# Antibody Fv variants against a DUF4440 domain-containing protein

The target is a DUF4440 domain-containing protein from Gammaproteobacteria: MHTSLKKKLVELELYLLKADVRVSVQDLDQLIHDDFLEFGGSGISFGKKEVLKQLPREKCPEFSATAFELRHLSCDVAQLVYRATMKKPGEFITRYSLRSSLWRKSQGRWQMIFHQGTPCEPF

Starting Fv, with heavy (HC) and light (LC) chains each numbered sequentially: VH: QVQLVQSGAEVKKPGASVKVSCKASGYTIKYYALHWVRQAPGQGLEWMGYIISIIDVEKYNEKFRGKATMTSDTSASTAYMELSSLRSDDTAVYYCARLNKRTEALDYWGQGTTVTVSS VL: DIVMTQSPSTLSASVGDRVTITCKASQDISIGLAWYQQKPGKAPKLLISDASSLQSGVPSRFSGSGSGTEFTLTISSLQPDDFATYFCQQGYTSSLTFGQGTKLEIK

Structure prediction before any mutation:
């Protein structure tokens, strides 16, 4: 059911934003697909190896995420789109973005295979 | 405060099954890896595997693949470990323990469940 | 699998002694090492994580050191309550492994 899947993927998306998850290489390794690709807001791209190396070394930003919509693309692929804010530790500026994640299901579990944040005007 | 409380001791005959429960309180069980560790009489600690229910991950030590089945009921805040086709060398104390996400150490342990397999 | 080798297997000591237990990893595990104390009939208790970080409520006479492949647990002045079995554990990989244990006995 689409409502049930949306609830699950929103929970997983928010899980990845938790500070204690972002320092857990084991959780990240399980939740991020080996073929993961991210297009960062600065225009760089990176994969799973960079995520596992960098996230545990960073101080976790303050995140908020709202207005989630699920786009069911196939039985094994879903796209989650939403609006996010981010405030880095020690900074006063809040950054706004539109976010897109692709999730793939295989062998009974979902993993993030793609993420992109596009900077945007405050909303 | 975090607490893990396991089900009571079990005595079983060879060939039977047993299901050990581990009830968590003081935290949300589905967000953390819950590990199972066994200790045969007079022996050291042996890692069996873990389950993290939010991400639908179960990982088993190869030695226990097919012997142990780990599950979780997050609404009841309870994890389970079932051992099938019991043999006398399955006699041991079985512990559940929570993995700390930052340190990857087992910071909270259940009190243990003694499973005795005898004819 | 990462093999963890403890030494000695058994250690006899007296109250007030300084004791050291070592743990060697078969490969570099950085500081991903924990130490546990287990008394008869009880669950293991976490003493030290990240090789040297003392858990809350653990007496300061316990300390840990090391990185890479060699690690030590030290008890600076042995107390009667410290006679137990000690285990190291690597958490560098998701497949945890324990050392075989060191039984600390009263001399």
């Amino acid at each position: 059911m689409h409502t049930s899947l949306k609830k699950k993927l929103v929970e997983l998306e928010l899980y990845l934003l938790k500070a204690d998850v972002r320092v857990s290489v084991q959780d990240l390794d399980q939740l991020i697909h080996d073929d993961f690709l991210e297009f960062g807001g600065s225009g760089i791209s990176f994969g799973k190896k960079e995520v596992l190396k960098q996230l545990p070394r960073e101080k976790c930003p303050e995140f908020s995420a709202t207005a989630f919509e699920l786009r069911h693309l196939s039985c094994d692929v879903a796209q989650l789109v939403y609006r996010a804010t981010m405030k880095k530790p020690g900074e006063f500026i809040t950054r706004y973005s539109l976010r897109s994640s692709l999730w793939r299901k295989s062998q009974g579990r979902w993993q993030m295979i793609f993420h992109q944040g596009t900077p945007c005007e405050p909303f | 405060q975090v607490q893990l409380v396991q089900s009571g001791a079990e005595v079983k005959k060879p060939g039977a099954s047993v299901k050990v429960s581990c009830k968590a309180s003081g935290y949300t069980i589905k967000y953390y890896a819950l590990h199972w560790v066994r200790q045969a009489p007079g022996q050291g600690l042996e890692w069996m595997g873990y389950i993290i229910s939010i991400i639908d991950v179960e990982k088993y030590n190869e030695k226990f693949r097919g012997k142990a089945t780990m599950t979780s009921d997050t609404s009841a805040s309870t994890a389970y470990m079932e051992l099938s086709s019991l043999r006398s060398d399955d006699t041991a104390v079985y512990y559940c323990a929570r993995l700390n996400k930052r340190t990857e150490a087992l910071d909270y342990w259940g009190q243990g469940t003694t499973v005795t397999v005898s004819s | 699998d990462i093999v963890m080798t403890q030494s000695p297997s058994t250690l006899s000591a007296s109250v007030g002694d300084r004791v050291t237990i070592t743990c060697k990893a078969s490969q570099d595990i950085s500081i991903g090492l924990a130490w546990y104390q287990q008394k008869p009939g009880k669950a293991p208790k976490l003493l030290i994580s990240d090789a040297s970080s003392l858990q809350s409520g653990v007496p300061s006479r316990f300390s840990g050191s090391g990185s890479g492949t060699e690690f030590t647990l030290t008890i600076s002045s042995l107390q009667p309550d410290d006679f137990a079995t000690y285990f190291c554990q690597q958490g560098y990989t998701s497949s945890l492994t324990f050392g075989q244990g060191t039984k600390l006995e009263i001399k």

Every structure and outcome here comes from prediction rather than measurement.

## 1. HC Y31S

HC Tyr31, in CDR-H1, rests against target Tyr15 and makes a backbone hydrogen bond to it. In this binder, Y31S sharply reduces predicted binding. The variant cannot be placed reliably on the target, so its contacts are unknown. Serine is probably too small to replace the aromatic packing.

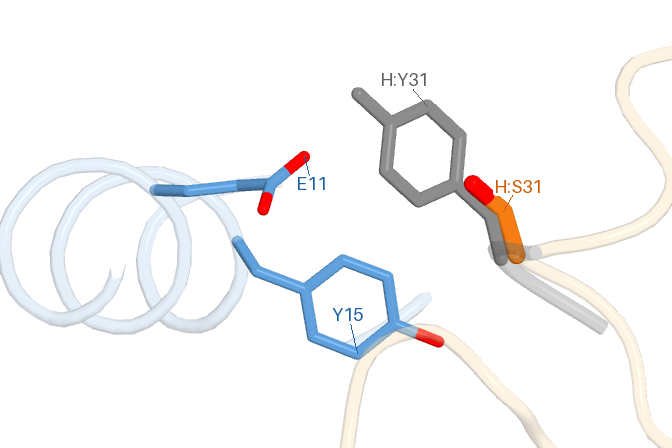
HC Y31S near target Glu11 and Tyr15, with the old side chain gray, the new one orange and target residues blue. In every panel, a dashed line is a polar contact in that particular model; the description keeps to bonds found in a majority of the models.

## 2. HC I52Q

HC Ile52, in CDR-H2, only grazes target Asp27. Relative to the running best, I52Q makes the predicted interaction much stronger. Gln52 hydrogen-bonds to target Tyr15 and Asp27, and HC Tyr50 gains a hydrogen bond to target Gln30. The amide likely satisfies polar groups that a hydrocarbon cannot. The mutation is carried forward.

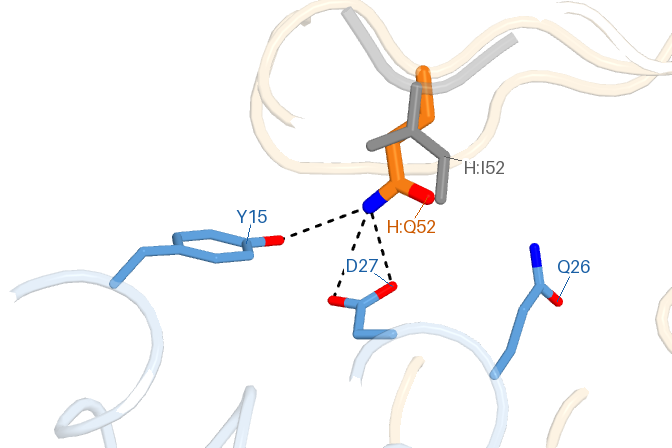
HC I52Q with target Tyr15, Gln26 and Asp27.

## 3. HC I55L

HC Ile55, in CDR-H2, lies against target Gln30 and Leu31. With I55L, the modelled complex seems about as tightly bound. Leucine keeps those neighbors and also reaches target Tyr15 and Asp27, but the isomers probably bury a similar surface. Ile55 stays.

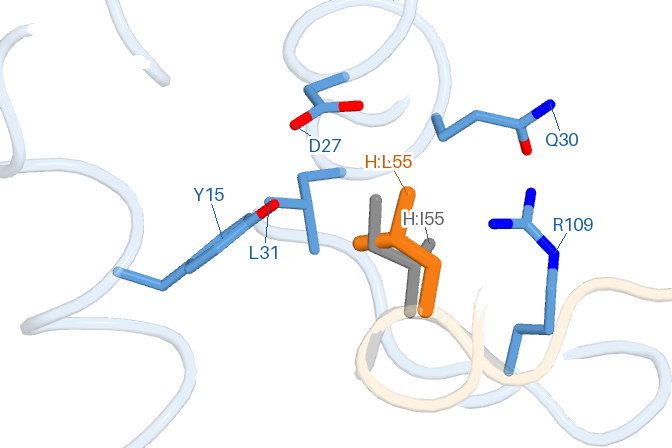
HC I55L with target Tyr15, Asp27, Gln30 and Leu31.

## 4. HC K101F + HC R102L

In CDR-H3, HC Lys101 forms a salt bridge with target Asp27, hydrogen-bonds to Tyr15, and contacts Asp20, Val21 and Ser24. HC Arg102 leans on target Val23. For predicted binding, K101F + R102L is very harmful. No dependable binding arrangement emerges. Removing positive charge beside the target's aspartates is a plausible cause, though the mutations' effects cannot be separated.

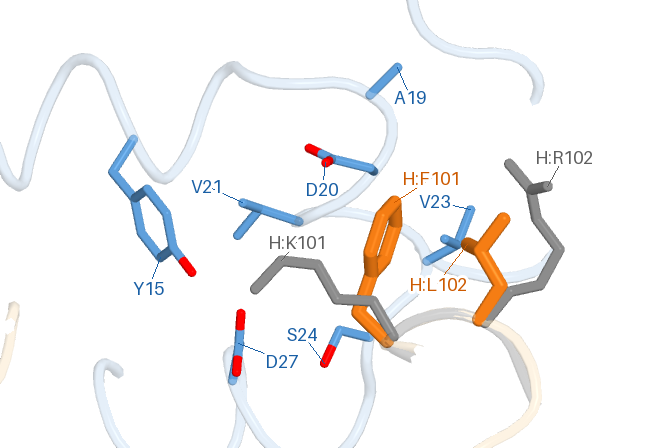
HC K101F + HC R102L laid onto the earlier design's pose, near target Tyr15, Asp20, Val23 and Asp27.

## 5. HC L99R

HC Leu99, in CDR-H3, makes only glancing contact with target Gln26. In this binder, L99R boosts predicted binding. Arg99 lies along target Gln26 and forms a salt bridge with Asp27. Its length and positive charge appear to suit this acidic site, and it joins the running best.

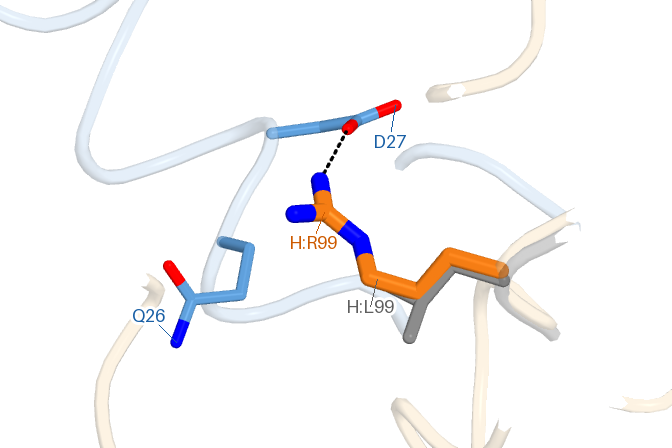
HC L99R with target Gln26 and Asp27.

## 6. HC S53T

HC Ser53, in CDR-H2, just brushes target Lys8. Relative to the running best, S53T makes the computed interaction neither clearly stronger nor weaker. Threonine's contact is equally marginal, so its extra methyl group probably has little to engage. Ser53 stays.

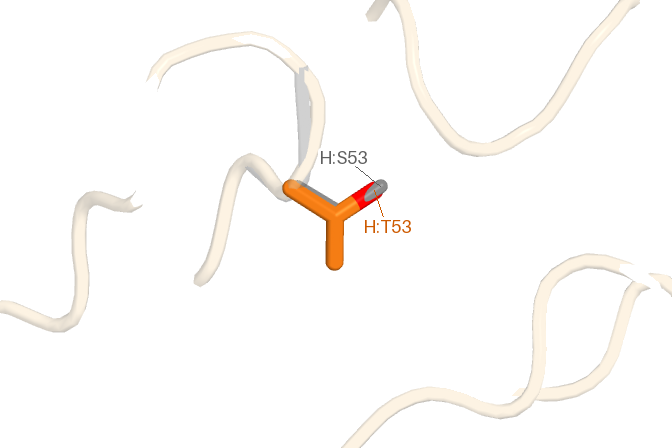
HC S53T, with no target residue close enough to draw.

## 7. HC I55L

With HC Arg99 now present, HC Ile55 still contacts target Gln30 and Leu31. With I55L, the modelled complex again seems about as tightly bound. Leucine adds contact with target Tyr15 and Asp27, while HC Gln52 loses its hydrogen bond to target Tyr15. These shifts may cancel or simply matter little. The mutation is not kept.

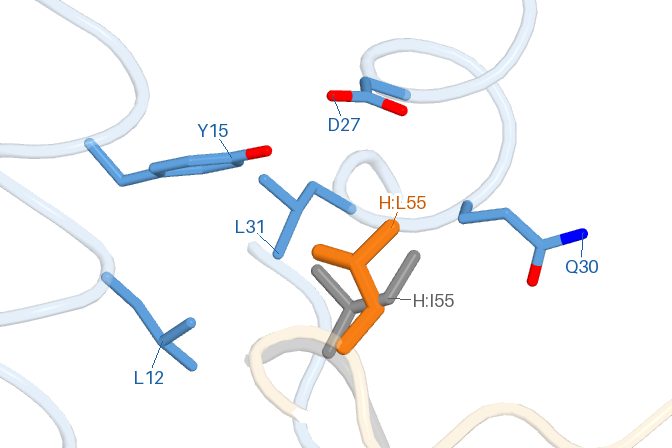
HC I55L with target Leu12, Tyr15, Asp27, Gln30 and Leu31.

## 8. HC K30H

HC Lys30, in CDR-H1, forms a salt bridge with target Glu11. For predicted binding, K30H is inconsequential. His30 hydrogen-bonds to the same glutamate, while target Gln26 gains a hydrogen bond from HC Arg99 and a backbone hydrogen bond from LC Gly91. A polar partner may suffice here, or those gains may compensate. Lys30 stays.

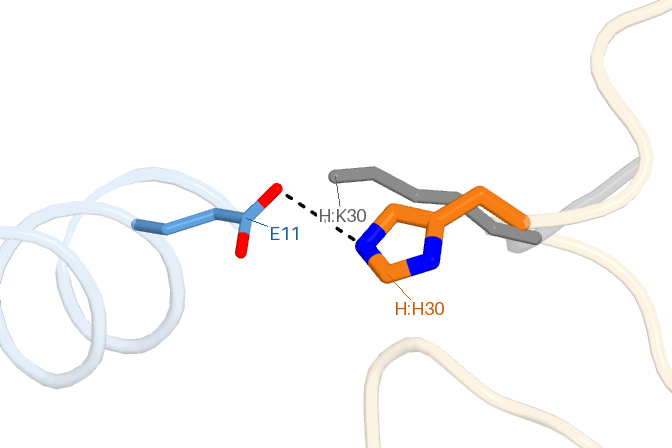
HC K30H with target Glu11.

## 9. HC Q52I + HC K101H

HC Gln52 hydrogen-bonds to target Tyr15 and Asp27. HC Lys101 engages the same residues, along with target Asp20, Val21 and Ser24. In this binder, Q52I + K101H greatly reduces predicted binding.

Ile52 makes only faint contacts. His101 still touches target Asp20 and Ser24, but loses Tyr15 and Val21 and trades the Asp27 salt bridge for a hydrogen bond. Hydrogen bonds around target Gln26 also rearrange. A depleted polar network is the likely cause, though neither mutation can be blamed alone.

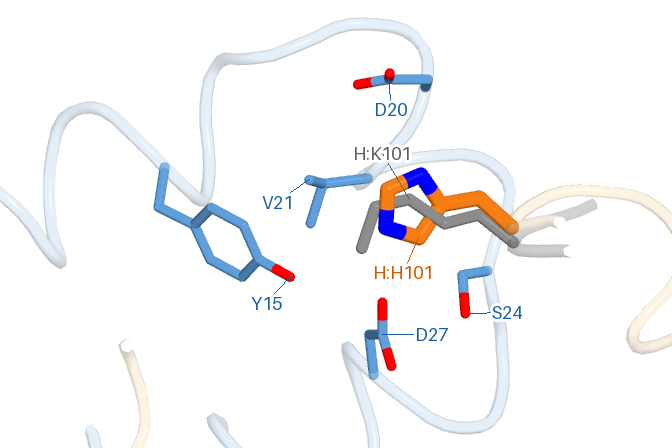
HC K101H with target Tyr15, Asp20, Val21, Ser24 and Asp27.

## 10. HC E104M

HC Glu104, in CDR-H3, sits against target Gln26 and hydrogen-bonds to its backbone. Relative to the running best, E104M leaves the predicted interaction about as strong. Methionine keeps the packing without the bond. HC Tyr32 gains a hydrogen bond to target Asp20, while HC Val57 and HC Arg99 lose packing with target Gln30 and Gln26, respectively. The glutamate's bond appears dispensable, but the running best is unchanged.

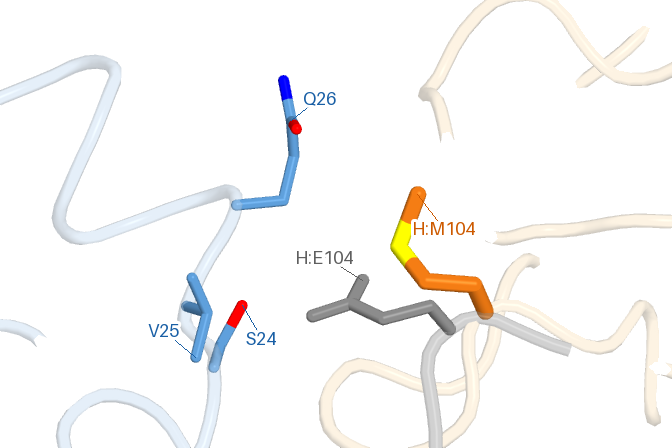
HC E104M with target Ser24, Val25 and Gln26.

## 11. HC I55M + HC E104Y

HC Ile55 contacts target Gln30 and Leu31, and HC Glu104 touches and hydrogen-bonds to target Gln26. With I55M + E104Y, the modelled complex seems far more loosely bound.

Met55 adds contact with target Asp27, Tyr104 retains only packing, and HC Gln52 loses its bond to target Tyr15. Each lost bond is tolerated in an earlier trial, so the contacts do not readily explain the drop. Tyrosine's bulk may contribute, but it is not tested alone.

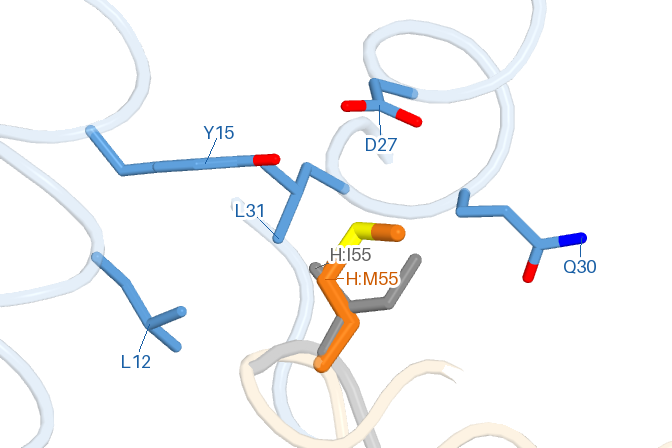
HC I55M with target Leu12, Tyr15, Asp27, Gln30 and Leu31.

## 12. HC V57L + LC G32K

HC Val57, in CDR-H2, touches target Gln30 and Arg109. LC Gly32, in CDR-L1, has no persistent target contact. For predicted binding, V57L + G32K is beneficial.

Leu57 retains only target Gln30, and LC Lys32 finds no stable partner. HC Ile55 gains contact with target Asp27, while HC Gln52 and HC Glu104 lose hydrogen bonds to target Tyr15 and Gln26, respectively. These contacts offer no clear explanation, and neither mutation can take sole credit. Both are carried forward.

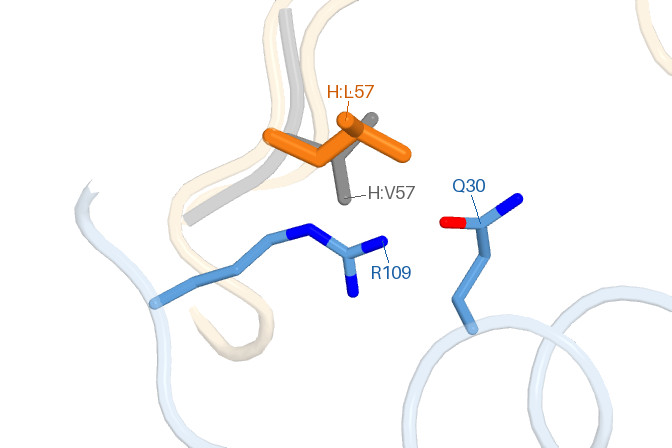
HC V57L with target Gln30 and Arg109.

## 13. HC Y32R + HC K101L

HC Tyr32, in CDR-H1, skims target Asp20, while HC Lys101 bonds to target Tyr15 and Asp27 and contacts Asp20, Val21 and Ser24. In this binder, Y32R + K101L reduces predicted binding.

Arg32 makes no lasting contact. Leu101 touches target Asp20 and Ser24, with a backbone hydrogen bond to the latter, but loses the lysine's other partners. HC Tyr31 gains a hydrogen bond to target Glu11. The missing lysine charge is a likely cause, although Y32R may contribute.

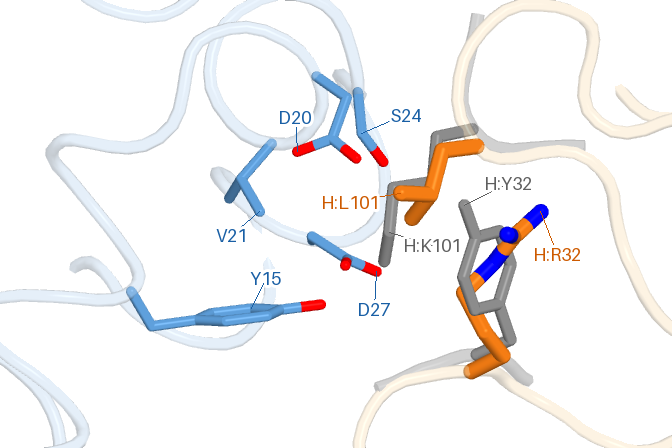
HC Y32R + HC K101L with target Tyr15, Asp20, Ser24 and Asp27.

## 14. LC Y92T

LC Tyr92, in CDR-L3, makes a backbone hydrogen bond to target Gln26. Relative to the running best, Y92T makes the predicted interaction neither appreciably stronger nor weaker. Thr92 scarcely reaches that glutamine, suggesting that both ring and bond contribute little. Tyr92 stays.

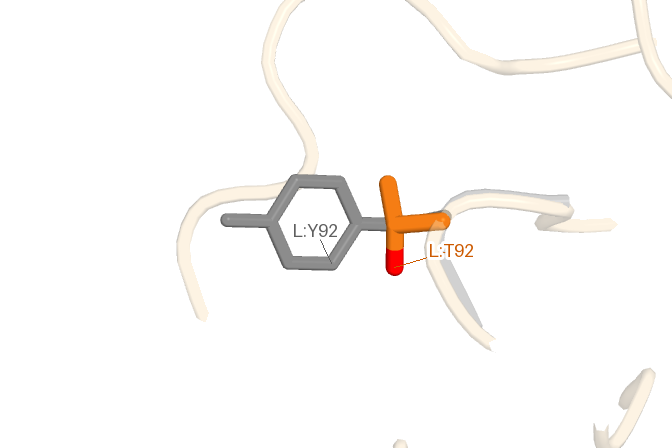
LC Y92T, with no target residue near enough to show.

## 15. HC Q52I + HC I55M

HC Gln52 now hydrogen-bonds only to target Asp27, and HC Ile55 contacts target Asp27, Gln30 and Leu31. With Q52I + I55M, the modelled complex seems about as tightly bound.

Ile52 loses the bond, while Met55 preserves the packing. Hydrogen bonds appear from HC Tyr31 to target Glu11 and from LC Ser94 to target Gln26, while HC Ile54 loses its backbone bond to target Lys8. Gln52 may matter less once HC Arg99 also engages target Asp27. Neither mutation is kept.

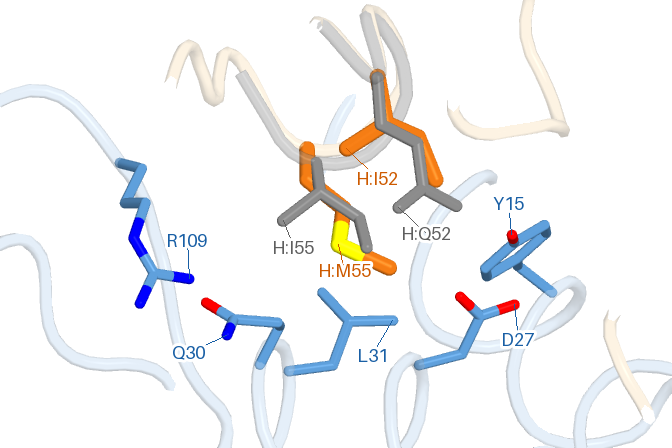
HC Q52I + HC I55M with target Tyr15, Asp27, Gln30 and Leu31.

## What the predictions favor

The overall best design carries HC I52Q + HC V57L + HC L99R + LC G32K. Its interface is modelled confidently, and its predicted binding is far stronger than the start's.

Its sequence: VH: QVQLVQSGAEVKKPGASVKVSCKASGYTIKYYALHWVRQAPGQGLEWMGYIQSIIDLEKYNEKFRGKATMTSDTSASTAYMELSSLRSDDTAVYYCARRNKRTEALDYWGQGTTVTVSS VL: DIVMTQSPSTLSASVGDRVTITCKASQDISIKLAWYQQKPGKAPKLLISDASSLQSGVPSRFSGSGSGTEFTLTISSLQPDDFATYFCQQGYTSSLTFGQGTKLEIK

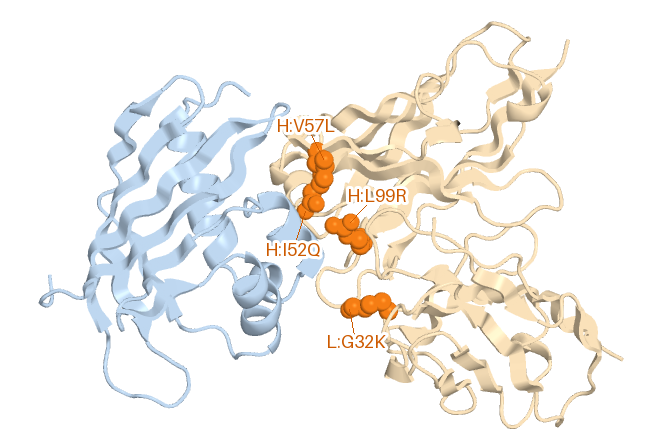
The final complex, with the target pale blue, the binder pale orange and side chains that differ from the start as orange spheres.

The predictions favor long, positive side chains around target Asp27, namely HC Arg99 and HC Lys101. Every variant replacing Lys101 fares worse, though each carries another mutation. Glutamine at HC 52 helps greatly in the starting design but appears less necessary later.

Around target Tyr15, the models favor keeping aromatic HC Tyr31. HC Ile54 also packs there and HC Asp56 pairs with target Lys8, but neither is varied. Aliphatic residues at HC 55 and 57 suit the surface around target Gln30, with the benefit of HC Leu57 seen only alongside LC Lys32.

HC 30, 53 and 104 and LC 92 tolerate the single mutations tried. The predictions argue against shrinking HC Tyr31 to serine, removing the charge at HC 101, and combining HC Met55 with HC Tyr104.